The target is a DUF6314 domain-containing protein from Gammaproteobacteria.

Target sequence: MSVTERTGAVERPTIVSVLAVLAERLPQIRRLSIEVRSRKACGCTGRGQGEVVVRRASDGAIAFEERGSFELAATGARLPFRNALRWSVHADRIVLAHCRHDTRAGTRLLEFRAAVSQDRTTLHAAAPHQCGSDCYDARLNLVEDGFDLHWRITGPRKDEDLLHRYRSTLED

Starting nanobody, numbered sequentially rather than by an antibody scheme: EVQLVESGGGQVETGGSLRLSCQASGSYFGDFPMAWFRQRPGKEREFVATIYWAGGETTYGSSVKGRFTISRDNAKSTVYLQMNSLKPEDTAVYYCYAYTVISFSWGQGTQVTVSS

The two are predicted to dock like this:
């Protein structure tokens, strides 16, 4: 996403970073769908959908309050879910954290940085998040009305791909 | 990762009570819904109860509503299933289950046997 601006008599191209586009889209998100594929026999393959309530925190971070339901493919069970995420926008990175229900403290999960790249719609996590023996990595793709967050989770008992589709509308 | 360990199973007479515990441990990202499932002999796993994060909503399978109560103690990372008025058809392996926005986990199961 490149934008050319005129400054005086000389044209200078301006490149709009994927981070800047993501930062503008985060407050617009309203819905979430989830697909999970596990390669483990007792894994959690399934699909879900829900709503996202977006709030601006006092320090300028963007908070996602997510709620919905998830259907497990193996058992047919429908489980309600809720989650709280926090996106902290900085000049050179966006930090994703998970917030606990009873506290404002969050656990930092991933950091997305602008990189020199030919792909103007994709961000990769600067480093995976290590949680015990499990490795959580992710990439984020901008799409027309939101973004997709692709998780790759690997560990002794986990071999999972997750796709979280965040969308600004509605629709239908 | 989230590791789940169930305990509290055992043998009890019809009409009796038992309390199951499921302790969550390991590094994880925060609160998540927890659930109990069971697998009766010769049957597939079936839903028993779910509890959202602290103080959250609960839901129950129709065969256990009114007799079983799910609760959680987030300070101890533990979910409980209080089972009252037990019947022989409640005999099953009971499994703890955790859903996070990122990952899912099952426990190893604990056997409950209700004798006539």

Every structure and every effect on binding described here comes from computation, not experiment.

## Round 1: W53Y/Y99F

The binder's Trp53, in CDR2, lies against the target's Arg82 and His101, while Tyr99, in CDR3, meets target Phe70 and Phe81. The pair of mutations is predicted to strengthen binding, and this design becomes the parent. Tyr53 has no stable contact, and Phe99 keeps only Phe81. The contacts do not explain the gain, though shedding a hydroxyl beside nonpolar rings may help.

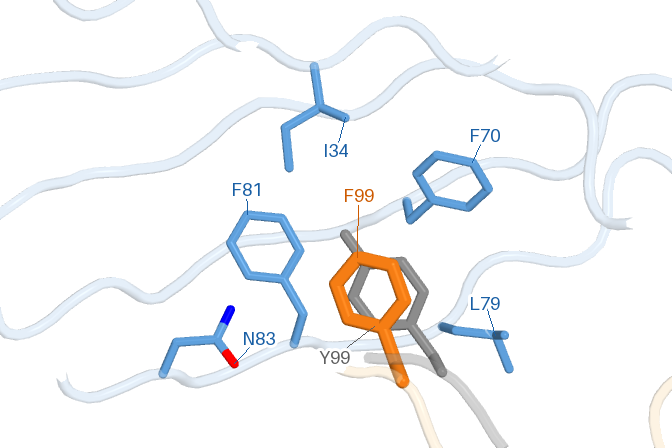
Y99F near target Phe70 and Phe81, with the old side chain gray, the new one orange and target residues blue. In every panel, a dashed line is a polar contact in that particular model; a bond that most other predictions lack is treated as absent in the text.

## Round 2: F99L/F104Y

In CDR3, Phe99 touches target Phe81, and Phe104 sits against target Cys44, Phe70 and Leu79 while its backbone hydrogen-bonds to Lys158. The mutations are predicted to weaken binding, so the parent stays. Leu99 still reaches Phe81, but Tyr104 retains only Cys44, and binder Ser103 loses its hydrogen bond to target Glu160. The greasy patch around position 104 may accommodate a hydroxyl poorly.

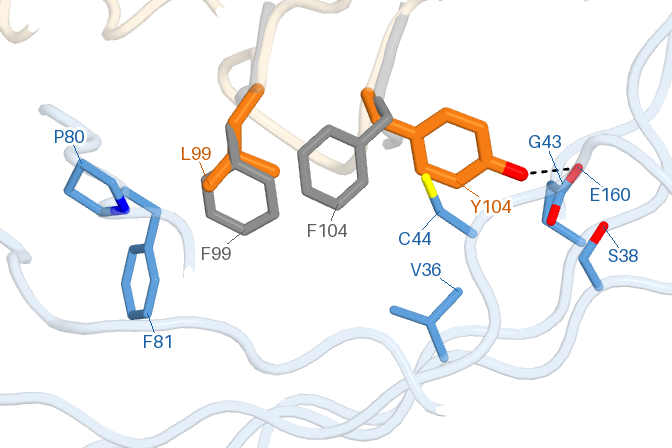
F104Y and F99L with target Cys44, Phe81 and Glu160.

## Round 3: Y28F/I102R

Tyr28, in CDR1, rests on target Arg100, and Ile102, in CDR3, nestles among target Tyr136, Trp151 and Ile153. This change is predicted to diminish binding and is dropped. The binder cannot be placed reliably, so there are no new contacts to read. Putting a charge into a hydrophobic pocket is the likelier cause.

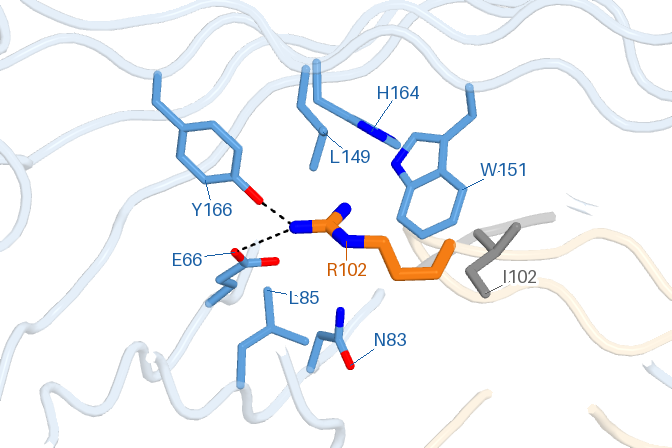
I102R with target Leu85, Trp151 and His164.

## Round 4: D31T/F104L

Asp31, in CDR1, has no consistent partner, whereas Phe104 covers target Cys44, Phe70 and Leu79. Binding is predicted to weaken, and the parent stands. Thr31 only grazes target Arg100 and His101, and Leu104 loses Phe70 and the backbone bond to target Lys158. Together with round 2, this suggests that the patch prefers a plain phenyl ring, although neither round isolates position 104.

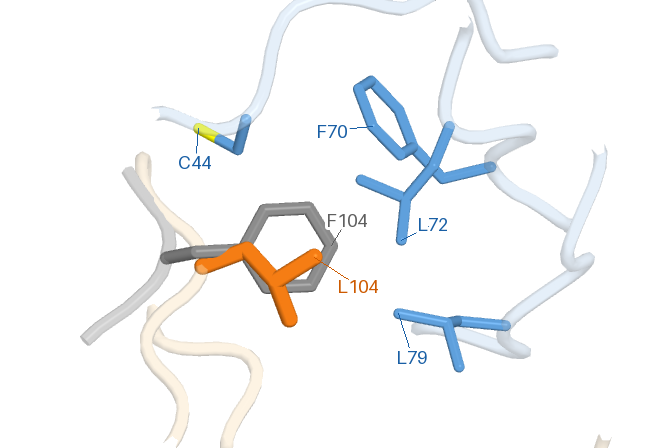
F104L beside target Cys44, Phe70, Leu72 and Leu79.

## Round 5: G30F/Y52R

Gly30, in CDR1, just brushes target Arg100, and Tyr52, in CDR2, lies across target Pro80 and Arg82. These mutations are predicted to boost binding and are carried forward. Phe30 now rests against Arg100, and Arg52 keeps Pro80. Binder Tyr53 picks up Arg82, and Phe99 reaches target Asn83. An aromatic ring is a good partner for arginine, which may account for the gain, but either mutation could contribute.

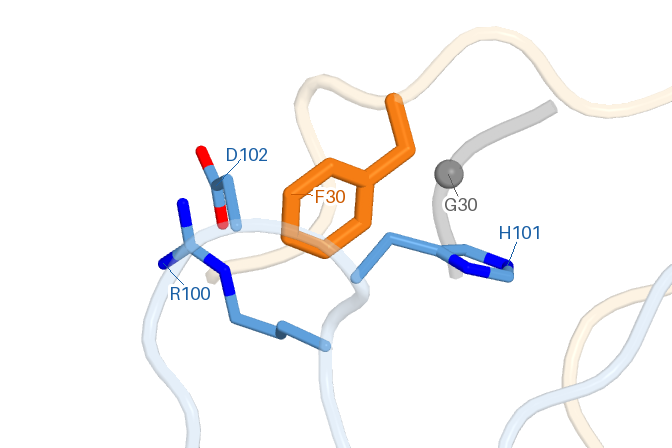
G30F near target Arg100 and His101, with the old binder superposed on the new pose.

## Round 6: D31F/R52V

In the new parent, Asp31 skims target Arg82 and Arg52 leans on target Pro80. The pair is predicted to weaken binding greatly and is discarded. The binder moves, leaving Phe31 in only marginal contact and Val52 against Arg82, while the contacts that binder Phe30 and Tyr53 just gained disappear. The cost probably reflects this rearrangement as a whole.

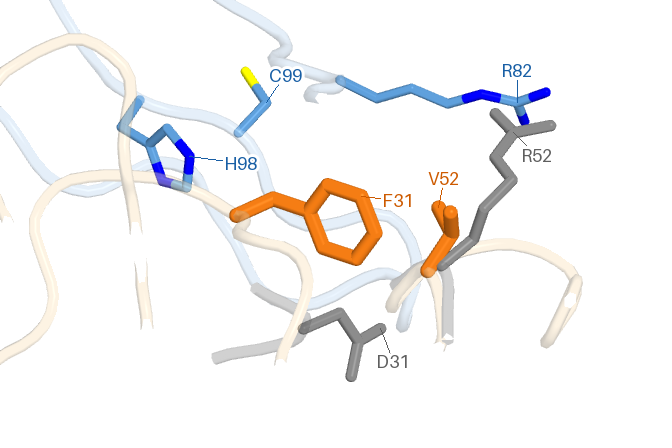
D31F and R52V with target Arg82, His98 and Cys99, the old binder overlaid on the new pose.

## Round 7: D31F/V101I

Asp31 sits at the edge of target Arg82. Val101, in CDR3, touches target His98 and hydrogen-bonds through its backbone to target Asn83. Binding is predicted to diminish sharply, so the parent is unchanged. Ile101 keeps both interactions and adds target Leu85. Phe31 settles on target Arg100 and His101, while binder Phe30 loses Arg100, so in this setting the neighboring rings may compete.

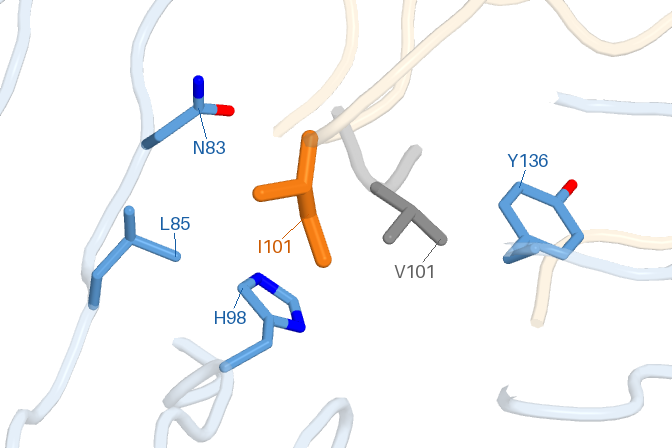
V101I among target Asn83, Leu85, His98 and Tyr136.

## Round 8: P33N/V101I

Pro33, in CDR1, lies on target Pro80 and Phe81, and Val101 engages target Asn83 and His98. This combination is predicted to weaken binding substantially and is set aside. The binder repositions, with Asn33 scarcely in contact. Ile101 meets target Ile34, Phe81, Asn83 and His164 but lacks the backbone bond. Proline's rigidity may help hold CDR1 in a shape that seats the binder.

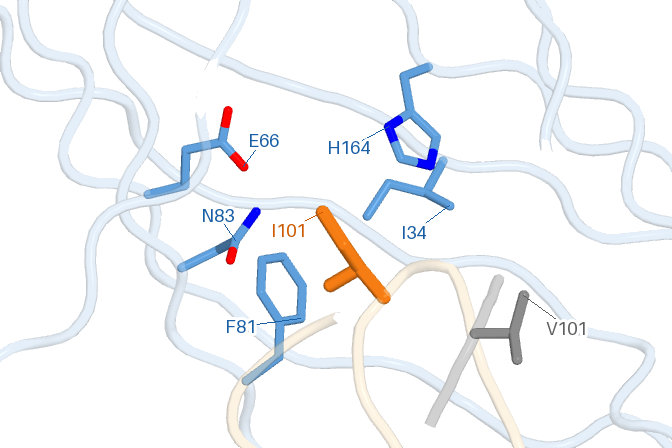
V101I with target Ile34, Phe81, Asn83 and His164, the old binder superposed on the new pose.

## Round 9: Y28N/P33A/T100L

Tyr28 now contacts target His98, which Thr100 in CDR3 only brushes, and Pro33 covers target Pro80 and Phe81. The triple mutation is predicted to diminish binding severely and is not kept. No dependable placement emerges. Losing both an aromatic ring and a proline could loosen CDR1, but there are no contacts to test that idea against.

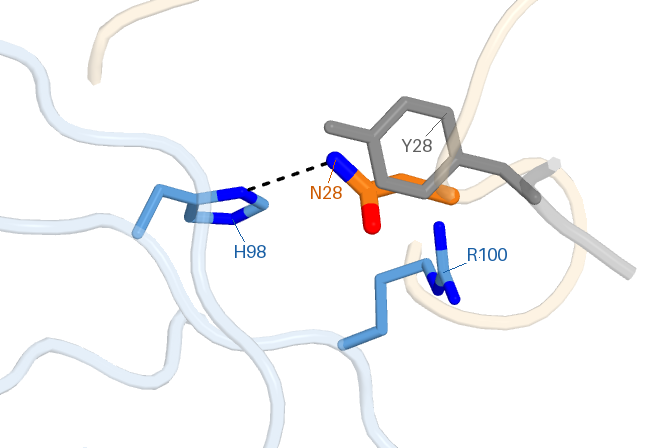
Y28N near target His98 and Arg100.

## Round 10: V101I/I102F

Val101 holds target Asn83 and His98, and Ile102 occupies the pocket of target Tyr136, Trp151 and Ile153. Enlarging both is predicted to weaken binding, and the parent remains. Phe102 trades Ile153 for target Leu109, and the backbone bonds from binder positions 101 and 104 to target Asn83 and Lys158 vanish. The extra bulk plausibly nudges CDR3 out of hydrogen-bonding range.

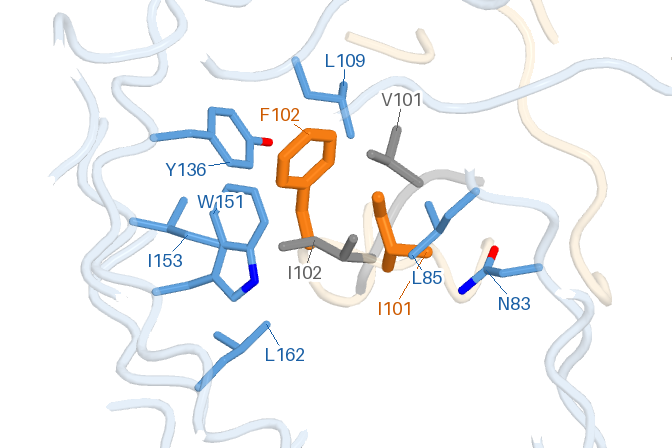
I102F and V101I with target Asn83, Leu109, Tyr136 and Trp151.

## Round 11: D31F/P33N

Within CDR1, Asp31 lightly meets target Arg82 and Pro33 rests on target Pro80 and Phe81. Replacing both is predicted to diminish binding greatly, and neither change is kept. The binder sits differently, with Phe31 against target His98, Cys99 and Arg100 and Asn33 hardly engaged. Binder Val101 loses its backbone bond, and binder Arg52 approaches the like-charged Arg82. All three designs lacking Pro33 have fared much worse, which fits a structural role, though each carries other mutations.

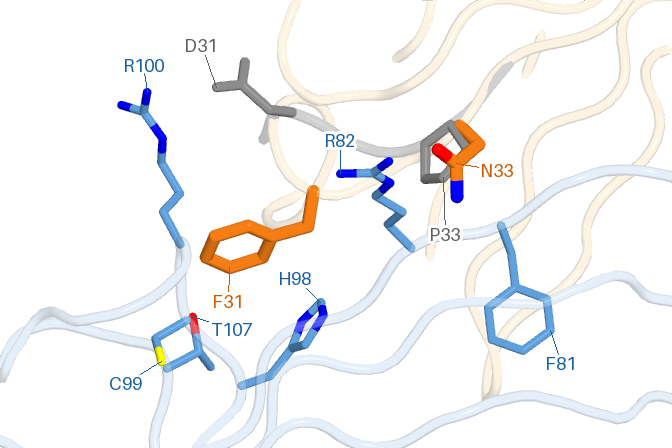
D31F and P33N with target Phe81, Arg82, His98 and Arg100, the old binder overlaid on the new pose.

## Round 12: D31F/M34N/V101I

Met34, in CDR1, makes no lasting target contact. Asp31 grazes target Arg82, and Val101 engages target Asn83 and His98. Together the mutations are predicted to strengthen binding greatly, giving a new parent.

Asn34 lies against target Pro80 and hydrogen-bonds to its backbone. Phe31 meets His98, leaving target Arg100 to binder Phe30. Ile101 keeps the bond to Asn83 and touches target His98, Leu109 and Tyr136. Binder Ala35 gains target Leu79, while binder Pro33 and Arg52 largely withdraw.

Round 7 makes the other two mutations in the same parent, so M34N is what turns a large predicted loss into a large gain. Its amide probably anchors CDR1 to the target strand in a way that lets the larger side chains fit. Whether it would help alone is untested.

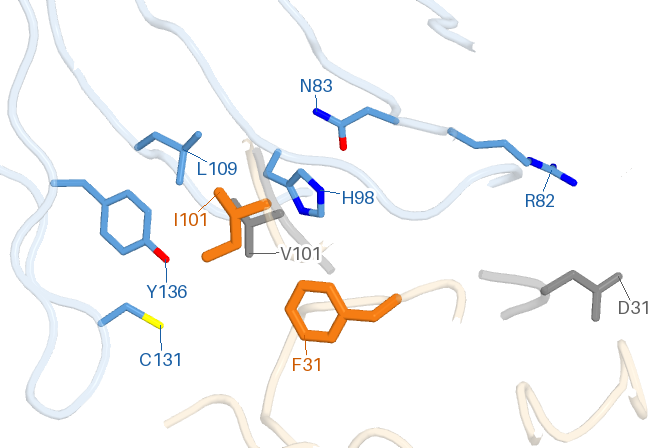
V101I and D31F with target Asn83, His98, Leu109 and Tyr136.

## Round 13: R52V/I102F

Arg52 now only skims target Pro80, while Ile102 is enclosed by target Tyr136, Trp151, Ile153, Leu162 and His164. The mutations are predicted to weaken binding sharply and are dropped. The binder is displaced: Val52 meets target Pro80 and Arg82, and Phe102 gives up Tyr136, Ile153 and Leu162 for target Leu85 and His98. Binder Asn34 loses its hold on Pro80. The pocket seems to fit a branched side chain better than a broad ring.

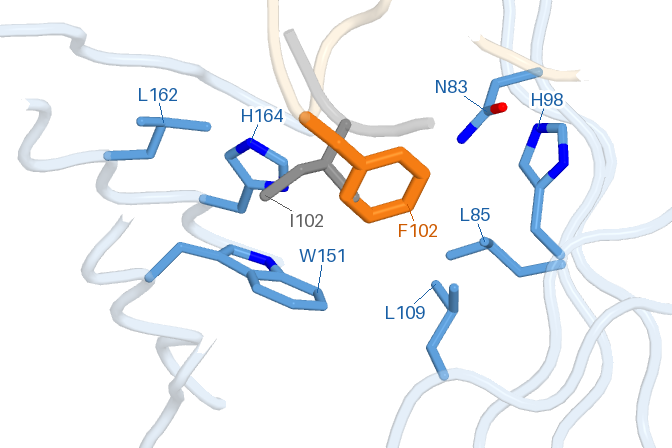
I102F among target Leu85, His98, Trp151 and His164.

## Round 14: P33N/I102F

Pro33 no longer has a steady partner, and Ile102 fills the pocket around target Trp151. Binding is predicted to diminish greatly, so the parent holds. The binder again moves, with Asn33 making only glancing contact and Phe102 meeting target Leu85, Trp151 and His164. Binder Asn34 releases target Pro80 as in round 13, which casts suspicion on the shared I102F, although losing proline may add to the cost.

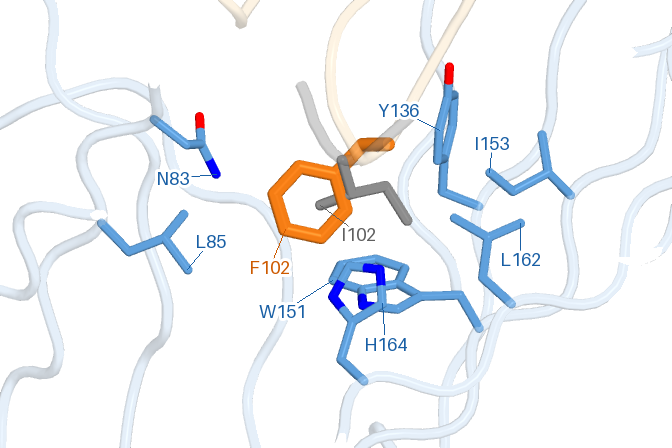
I102F with target Leu85, Tyr136, Trp151 and His164.

## Round 15: F31Q/Y53F/S103E

Phe31 touches target His98, Tyr53 spans target Pro80 to Arg82, and Ser103, in CDR3, hydrogen-bonds to target Lys158 and Glu160. This set is predicted to weaken binding and is not adopted. Gln31 turns to Arg82, while Phe53 keeps the tyrosine's contacts. Glu103 forms a salt bridge with Lys158 but sits near the negative Glu160, and binder Phe104 loses its backbone bond. Repulsion may offset the salt bridge, and losing the ring at position 31 may also matter.

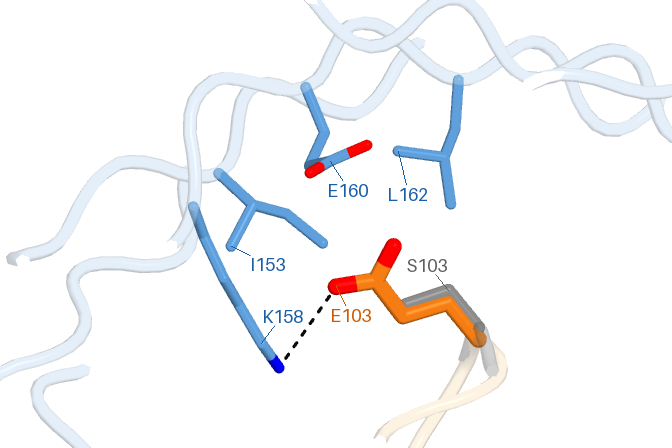
S103E beside target Ile153, Lys158 and Glu160.

## The final design

The best design comes from round 12. It carries G30F/D31F/M34N/Y52R/W53Y/Y99F/V101I and is predicted to bind far more strongly than the starting nanobody, with a confidently modelled interface.

Final sequence: EVQLVESGGGQVETGGSLRLSCQASGSYFFFFPNAWFRQRPGKEREFVATIRYAGGETTYGSSVKGRFTISRDNAKSTVYLQMNSLKPEDTAVYYCYAFTIISFSWGQGTQVTVSS

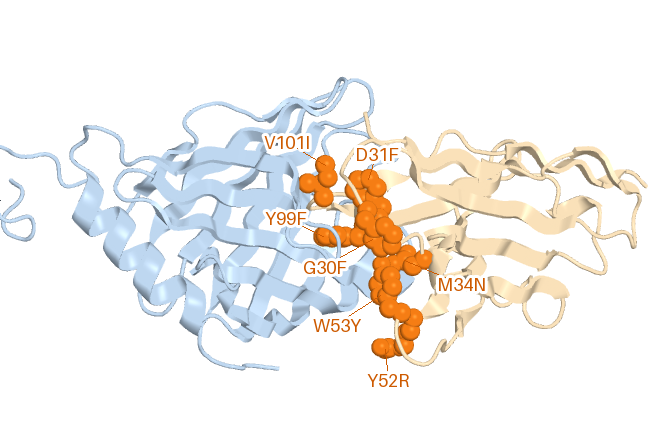
The final complex, with the target pale blue, the binder pale orange and side chains that differ from the start as orange spheres.

## What this target wants

The predictions favor a largely hydrophobic CDR3 secured by backbone hydrogen bonds to target Asn83 and Lys158. Binder Phe99 lies on target Phe81, Ile102 fills the pocket around target Trp151, and Phe104 covers target Cys44, Phe70 and Leu79. Small, neutral Ser103 bonds to both Lys158 and Glu160 of the target. In the binder's framework, Phe37 and Trp106 extend the nonpolar surface.

In CDR1, the predictions favor Asn34 bonded to the backbone of target Pro80, aromatic rings at 30 and 31 against target Arg100 and His98, and proline at 33, probably for loop shape. Phe31 and Ile101 appear in an improved design only alongside Asn34.

They argue against arginine or phenylalanine at binder position 102, tyrosine or leucine at 104, glutamate at 103 and replacing Pro33, although each of these is tried only in combination with other mutations.